# Nanobody variants against a Clostridium HTH hxlR-type domain-containing protein

The target is an HTH hxlR-type domain-containing protein from Clostridium.

Target sequence: MKKKKLRDEDAIEKSLKLLSGKWRLRVILEIYKEDKIRFNKLQKNIDGISSIMLTRILKELIENKLVLREQFDEIPPHVEYSLTREALGLCQVFNVLEELGKKLK

Starting nanobody, numbered sequentially along its chain: ELQLVESGGGLVQAGGSLTVSCAASGRSLSWYINGWSRQAPGKERELVAVIRDSDKTLYADTVKGRFTISRDNAKNTLYLQMNSLKPEDTAMYYCAAGDPIAGSFDYWGQGTQVTVSG

This is the structural model for those sequences.
């Protein structure tokens, strides 16, 4: 009887906790699509997300090193968000989600 | 809820100085980016000074070297010291605050009038 590959389930659970929820993967995807993006455009690209929710998600993604915040010395304030190298690995997740979605109807 | 109330406006002669203040309540100003905007009659609102949650200050070119923004965290109060005032500085001055993540101002005071006679 062949055994399946053993996985580090604690590592998987950490990723699931960070990425689960209605908005987090969508926020990451929209940042990826734009390369660098300002807050207001990011909010506009995601139907139904509040500024409070987007602010909370961005803070968490920055704390967990998936999103970079770049602040420019300008008036008016100019802040841009981009993905870290670690977060770019999620392209494989989006590839799998896309292929599954094509098959669902 | 963060609330902002400006004061200290008035009439001043050209070349003079004036300090306007913004008292904040409900939350600490130090959690936000803070700024001063002004609006003269018939003109668009202009952001003139910003102090970040990191305490870094930034100024519009039109006021650089003449205006100084500062924050007293113990009093939860934002200040704008205006020196070498010109008639062009005549405007309603508004205090503003916003979340650093959003990078925009969401909270505004009612304004205080500064009039510079020449």
């Amino acid at each position: 009887m062949k055994k399946k590959k053993l996985r580090d389930e604690d590592a998987i659970e950490k990723s699931l906790k960070l990425l689960s929820g209605k908005w987090r993967l969508r926020v990451i995807l929209e940042i990826y699509k734009e390369d660098k993006i300002r807050f207001n455009k990011l909010q506009k690209n995601i139907d139904g997300i509040s500024s409070i929710m987007l602010t909370r998600i961005l803070k968490e993604l920055i704390e967990n090193k998936l999103v970079l915040r770049e602040q420019f010395d300008e008036i008016p304030p100019h802040v841009e968000y981009s993905l870290t190298r670690e977060a770019l690995g999620l392209c494989q997740v989006f590839n799998v989600l896309e292929e599954l979605g094509k098959k669902l109807k | 809820e963060l609330q902002l109330v400006e004061s200290g406006g008035g009439l001043v002669q050209a070349g003079g100085s004036l300090t306007v203040s913004c008292a904040a309540s409900g939350r600490s100003l130090s959690w936000y980016i803070n700024g001063w905007s002004r609006q003269a009659p018939g003109k668009e609102r202009e952001l003139v000074a910003v102090i970040r949650d990191s305490d870094k200050t930034l100024y519009a070119d039109t006021v650089k070297g003449r205006f100084t923004i500062s924050r007293d965290n113990a009093k939860n109060t934002l200040y704008l010291q205006m020196n070498s005032l010109k008639p062009e500085d005549t405007a309603m001055y508004y205090c503003a605050a916003g979340d650093p993540i959003a990078g925009s101002f969401d909270y505004w005071g009612q304004g205080t009038q500064v009039t510079v006679s020449g």

All structures and binding effects here are computed predictions, not measurements.

## Design 1: K56D and F105M

The binder changes from K to D at position 56 in CDR2 and from F to M at position 105 in CDR3. K56 forms a salt bridge with target D73, and F105 rests against target P77. The double substitution is predicted to reduce affinity for the target. No reliable pose emerges, but repulsion between the two aspartates is a plausible cause.

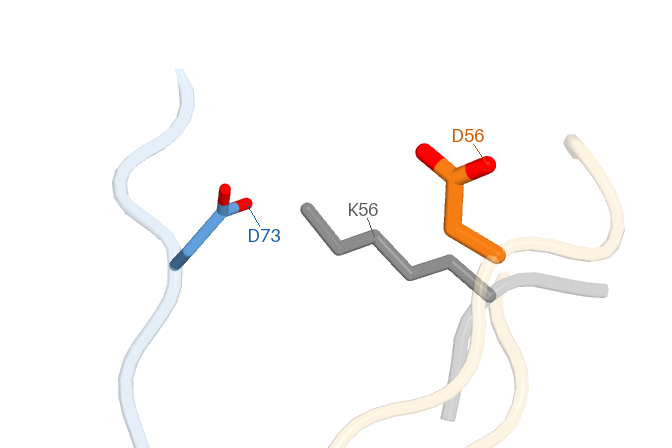
K56D beside target D73, with the old side chain gray, the new one orange and the target blue. The close-ups each come from a single predicted structure, whose polar contacts are dashed; a bond that most other predictions lack is treated as absent in the text.

## Design 2: K56R and L58A

The mutations are K to R at position 56 and L to A at position 58, both in CDR2. Both original residues touch target D73, and the leucine also meets I75. Compared with the starting design, the predicted outcome is a wash. R56 keeps the salt bridge and adds packing against D73, while A58 meets target E74 and binder V50 gains target P77. These contacts may offset the missing leucine, but neither mutation is retained.

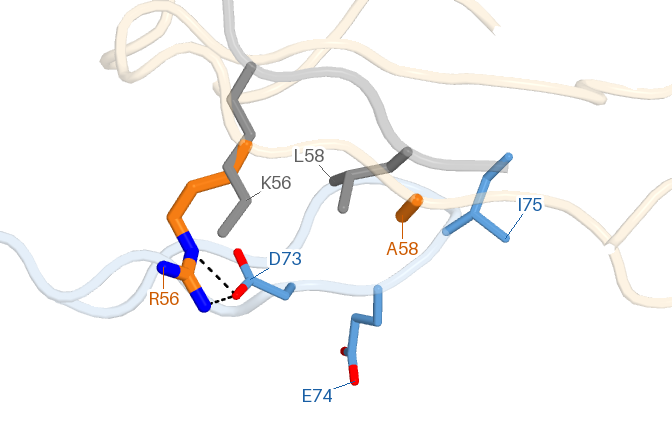
L58A and K56R with target D73, E74 and I75.

## Design 3: Y59S and F105L

This design combines Y to S at position 59 in CDR2 with F to L at position 105. Y59 only grazes target I75, while F105 lies against P77. Against the target, the pair makes for an essentially unchanged binder in the model. S59 still grazes I75 and L105 has no persistent contact, suggesting that neither ring is essential. The starting design stays.

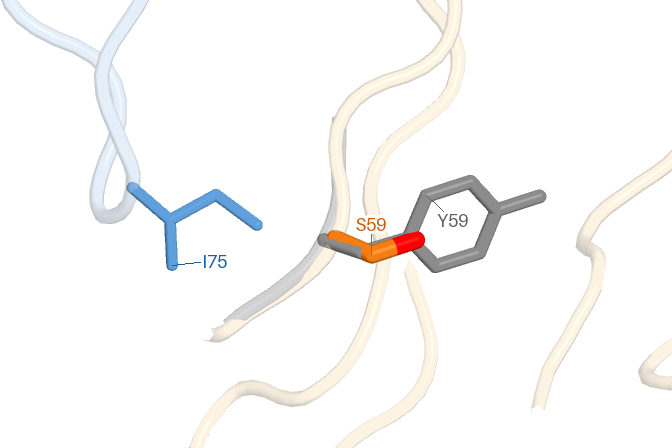
Y59S near target I75.

## Design 4: L58A

On its own, L to A at position 58 shortens a side chain that touches target D73 and I75. The model says this weakens the interface, and it cannot place the binder reliably. Comparison with design 2 suggests that R56 compensates there for lost packing.

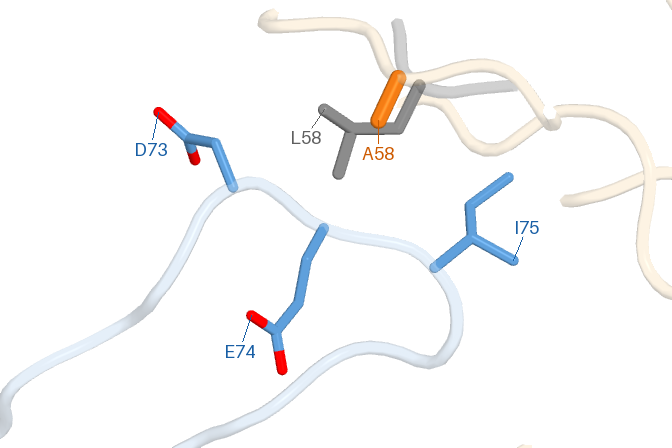
L58A with target D73, E74 and I75.

## Design 5: A102S

The mutation A to S at position 102 adds a hydroxyl to a CDR3 residue lying against target F39. The variant is predicted to bind far less tightly than the starting design. Its pose is uncertain, but burying a polar group against an aromatic ring may cost hydrogen bonds to water without replacing them.

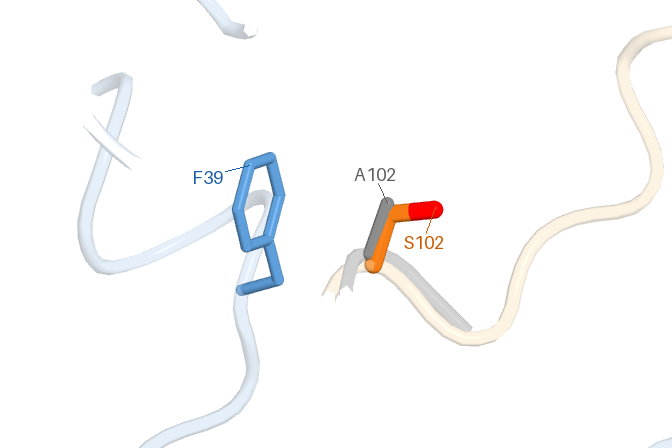
A102S beside target F39.

## Design 6: V50Q and G103S

Here V to Q at position 50 in CDR2 accompanies G to S at position 103 in CDR3. V50 contacts target I75, and G103 just brushes P77. The double substitution enhances predicted affinity for the target. Q50 now lies against target P77, and S103 reaches V79. Serine may fill space that glycine leaves empty, although the two effects cannot be separated. Both mutations carry forward into the best design so far.

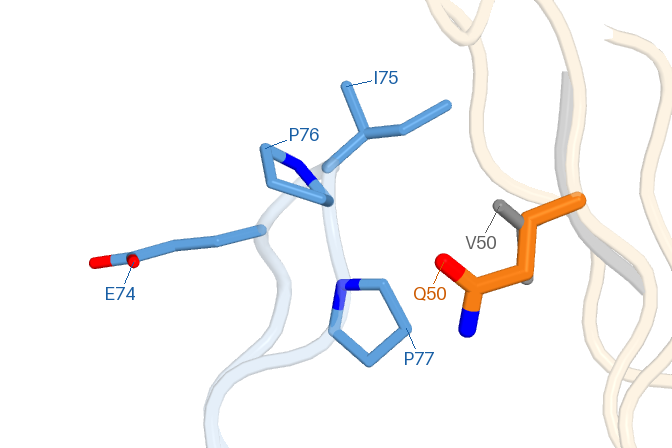
V50Q with target E74, I75, P76 and P77.

## Design 7: R52L

The change is R to L at position 52 in CDR2. R52 lies along target Q71, hydrogen-bonds to the F72 backbone and forms a salt bridge with D73. Relative to the best design so far, the predicted outcome is a large loss. L52 keeps only the Q71 contact. Binder Q50 gains target I75, D53 pairs with target R69, and K56 packs against target D73, but in this setting these apparently cannot replace arginine's polar bonds.

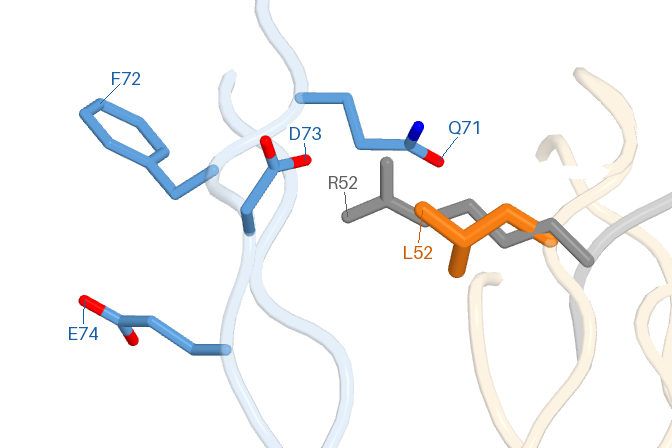
R52L with target Q71, F72, D73 and E74.

## Design 8: L58E, P100I and I101L

The mutations are L to E at position 58, P to I at position 100 and I to L at position 101. Binder L58 touches target D73. In CDR3, the P100 and I101 backbones hydrogen-bond to target R69 and Y81, respectively, and I101 nestles among target F39, T55, L58 and K59. Together, the changes make for a much worse predicted binder, with no dependable pose. An acid near D73 or a reshaped CDR3 could be responsible.

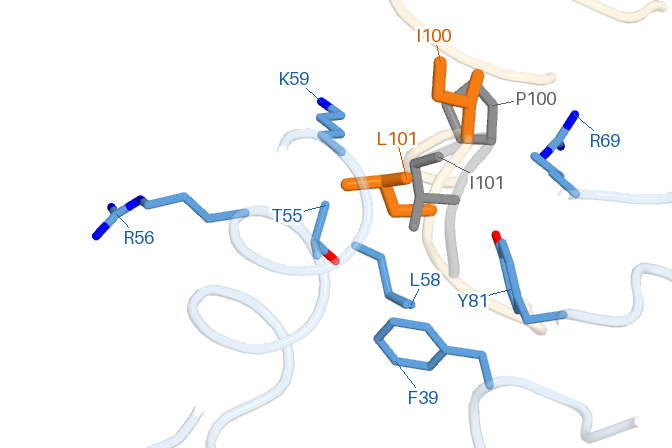
I101L and P100I, overlaid on the earlier pose, with target residues including F39, T55, R69 and Y81.

## Design 9: L58K and Y59N

This design pairs L to K at position 58 with Y to N at position 59. The leucine contacts target D73, and the tyrosine skims I75. The model says the pair greatly weakens the interface. Without a reliable pose the cause is unclear, but a positive charge near D73 is evidently no guarantee of improvement.

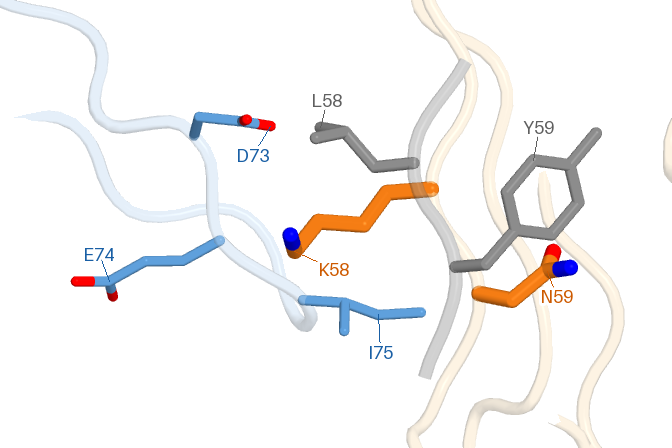
L58K and Y59N with target D73, E74 and I75.

## Design 10: R52L, T57S and L58A

CDR2 receives R to L at position 52, T to S at position 57 and L to A at position 58. R52 engages target Q71 through D73, binder L58 touches D73, and T57 has no lasting contact. The variant is expected to bind far less tightly than the best design so far. Its placement is unresolved, though disturbing two contacts with D73 may contribute in this background.

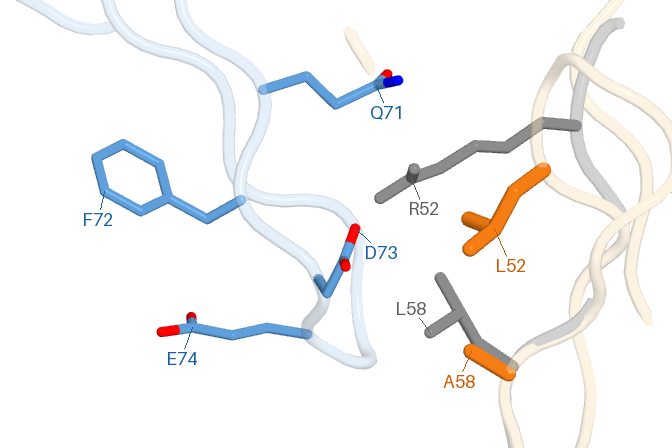
R52L and L58A, overlaid on the earlier pose, with target Q71 through E74.

## Design 11: Y59I and F105W

The changes are Y to I at position 59, which lightly touches target I75, and F to W at position 105, which meets P77. The double substitution sharply reduces predicted affinity and leaves no trustworthy pose. Since design 3 tolerates smaller residues at both sites, tryptophan's bulk or isoleucine's branching may be at fault.

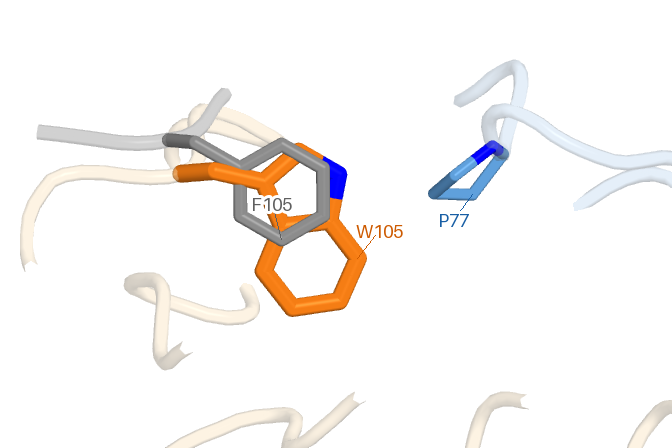
F105W beside target P77.

## Design 12: L58R, I101M and S103V

This design makes L to R at position 58, I to M at position 101 and S to V at position 103. The old residues contact target D73, the pocket around F39, and V79, respectively. Against the best design so far, the computed outcome is a large loss. With three sites altered and no settled pose, no single mutation can be blamed.

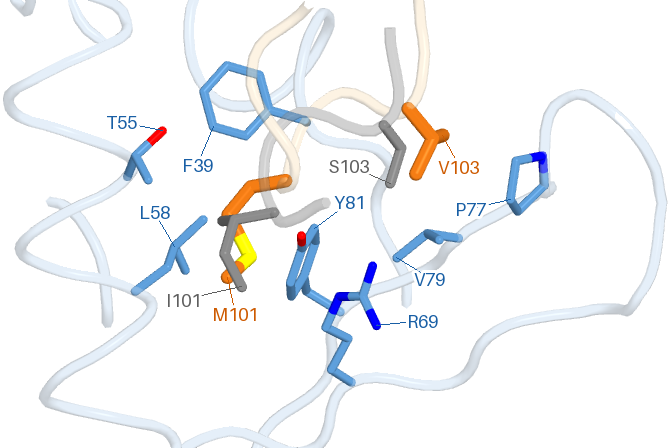
I101M and S103V with target residues including F39, T55, V79 and Y81.

## Design 13: L58A

The mutation L to A at position 58 now comes in the Q50 and S103 background, where the leucine touches target D73. Against the target, it makes for a far worse binder in the prediction. The pose is uncertain, but as in design 4, the lost packing seems to go uncompensated.

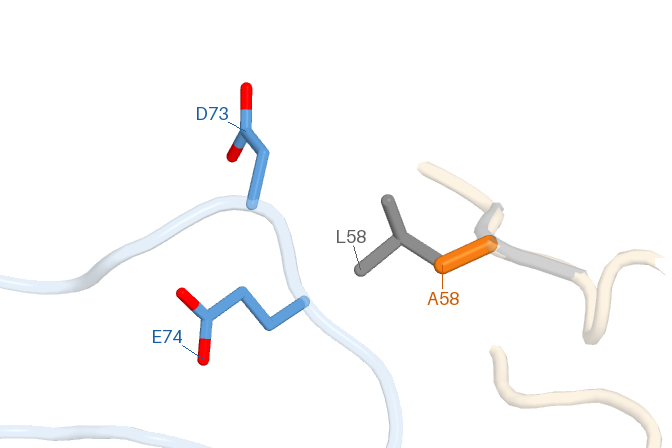
L58A, overlaid on the earlier pose, with target D73 and E74.

## Design 14: I33W and A102Y

Here I to W at position 33 in CDR1 joins A to Y at position 102. I33 touches target P77, and A102 touches F39. The model says these changes severely weaken the interface. It finds no convincing pose, and either large ring might crowd the target.

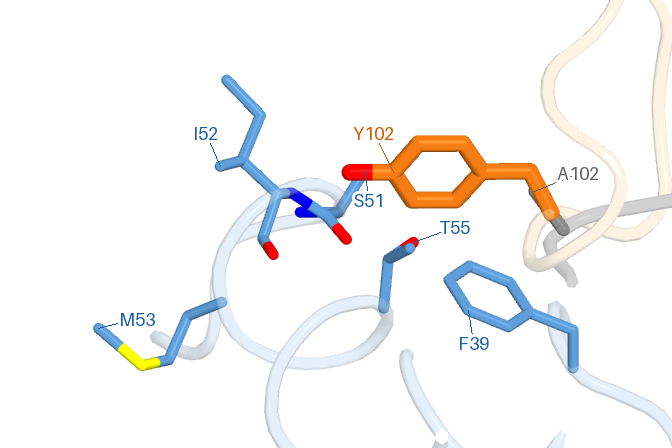
A102Y, overlaid on the earlier pose, with target F39, S51, I52, M53 and T55.

## Design 15: P100W

The mutation P to W at position 100 replaces a residue whose backbone hydrogen-bonds to target R69. The variant is predicted to bind much less tightly than the best design so far. No clear pose results. Proline may hold CDR3 in a useful shape, or tryptophan may simply not fit.

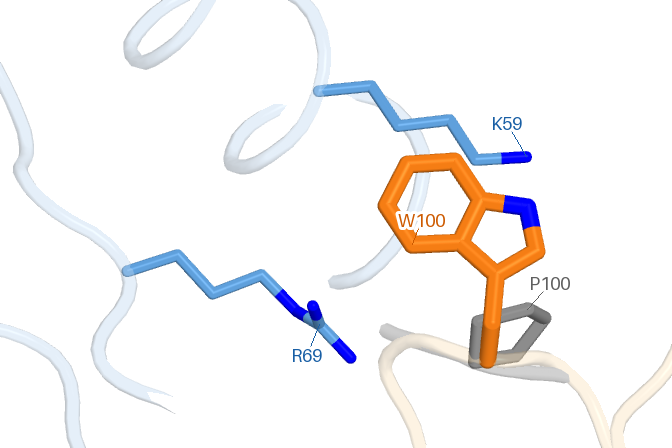
P100W, overlaid on the earlier pose, with target K59 and R69.

## Design 16: Q50V, R52L and L58A

The mutations are Q to V at position 50, R to L at position 52 and L to A at position 58. Q50 touches target P77, R52 engages Q71 through D73, and binder L58 meets D73. The triple substitution is predicted to enhance affinity, and all three mutations carry forward.

V50 now contacts target I75 and P77, L52 spans Q71, D73 and P77, and A58 meets D73 and E74. Binder D53 gains a salt bridge with target R69, and S103 hydrogen-bonds to the target's P77 backbone. Binder K56 trades its salt bridge with D73 for packing, and I33 loses its contact with P77.

L52 and A58 fare badly alongside Q50, whether separately or together in design 10. That design differs from this one only at positions 50 and 57, suggesting that valine helps the smaller side chains settle against the target loop. A mutation's effect can reverse when its neighbors change.

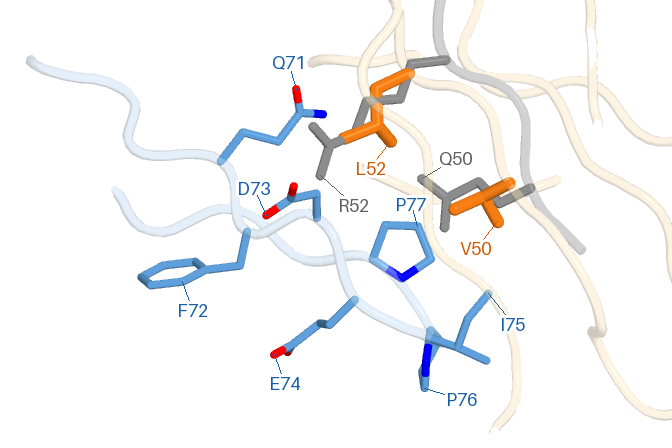
R52L and Q50V with target Q71 through P77.

## Design 17: D53L

The change D to L at position 53 replaces the CDR2 acid paired with target R69. Compared with the best design so far, the predicted outcome is a large loss. The pose is unresolved, but leucine's inability to form that salt bridge is a likely reason.

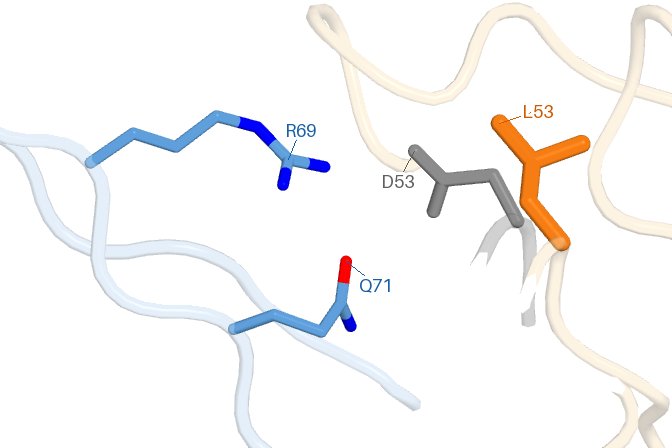
D53L with target R69 and Q71.

## Design 18: I101Y

The mutation is I to Y at position 101. I101 contacts target F39, T55 and L58, and its backbone hydrogen-bonds to Y81. Against the target, tyrosine makes for a better predicted binder and is retained.

Y101 keeps the backbone bond and the F39 and T55 contacts. It leaves target L58 but reaches K59, I62, R69 and Y81. Binder D99 and S103 gain hydrogen bonds to target T55 and the H78 backbone, respectively. The broad ring probably fills the pocket between the target's helices and strands more completely.

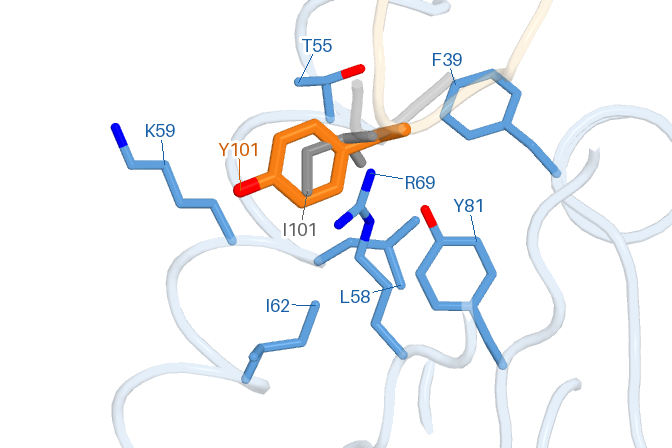
I101Y among target F39, T55, L58, K59, I62, R69 and Y81.

## Design 19: V50N, D53E and S54V

CDR2 receives V to N at position 50, D to E at position 53 and S to V at position 54. V50 touches target I75 and P77, D53 pairs with R69, and both D53 and S54 hydrogen-bond to Q71. The model says the combination greatly weakens the interface.

N50 keeps its packing and adds a hydrogen bond to the target's E74 backbone, while E53 retains the salt bridge and bonds to Q71 through its own backbone. V54 loses steady contact, binder S103 stops packing against target H78, and I33 regains P77. So much survives that the contacts only partly explain the result. Losing the serine's bond and burying a polar asparagine may both contribute.

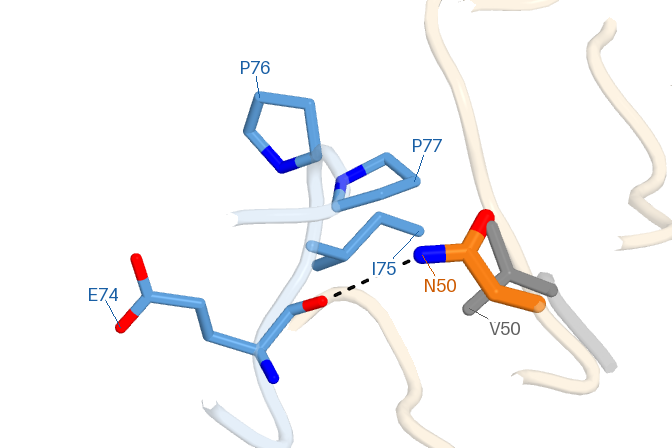
V50N with target E74, I75, P76 and P77.

## The resulting nanobody

Design 18 is the best overall and is predicted to bind far better than the start, with a confidently modelled interface. It carries R to L at position 52, L to A at position 58, I to Y at position 101 and G to S at position 103.

Final sequence: ELQLVESGGGLVQAGGSLTVSCAASGRSLSWYINGWSRQAPGKERELVAVILDSDKTAYADTVKGRFTISRDNAKNTLYLQMNSLKPEDTAMYYCAAGDPYASSFDYWGQGTQVTVSG

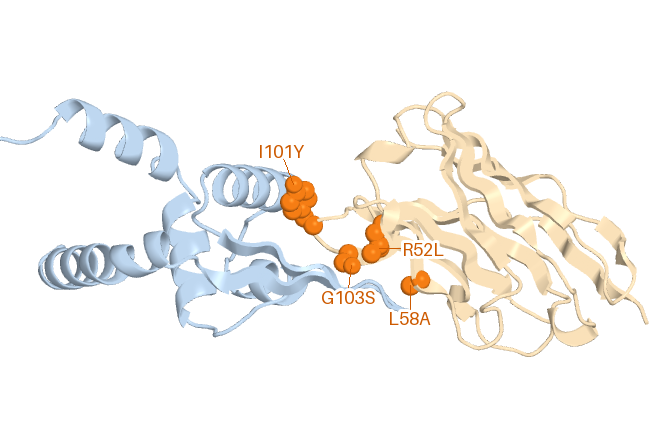
The final complex, with the target pale blue, the binder pale orange and side chains that differ from the start as orange spheres.

## What this target wants from a binder

In CDR3, the predictions favor tyrosine at position 101 to fill the pocket around target F39, T55 and Y81. It is flanked by proline at 100, whose backbone bonds to target R69, and a small nonpolar alanine at 102. Serine at 103 adds hydrogen bonds to the target backbone, although its contribution is never isolated.

Along the target loop from D73 to P77, the predictions favor binder V50, L52 and A58 as a nonpolar set, beside framework L47. Polar contacts complete the site, with binder D53 pairing with target R69 and S54 bonding to Q71.

The predictions argue against serine at 102, tryptophan at 100, leucine in place of the acid at 53, and shrinking 52 or 58 without supporting changes nearby. An acid at 56, charges at 58 and larger rings at 33, 102 or 105 also look unfavorable, though that evidence comes only from combined mutations.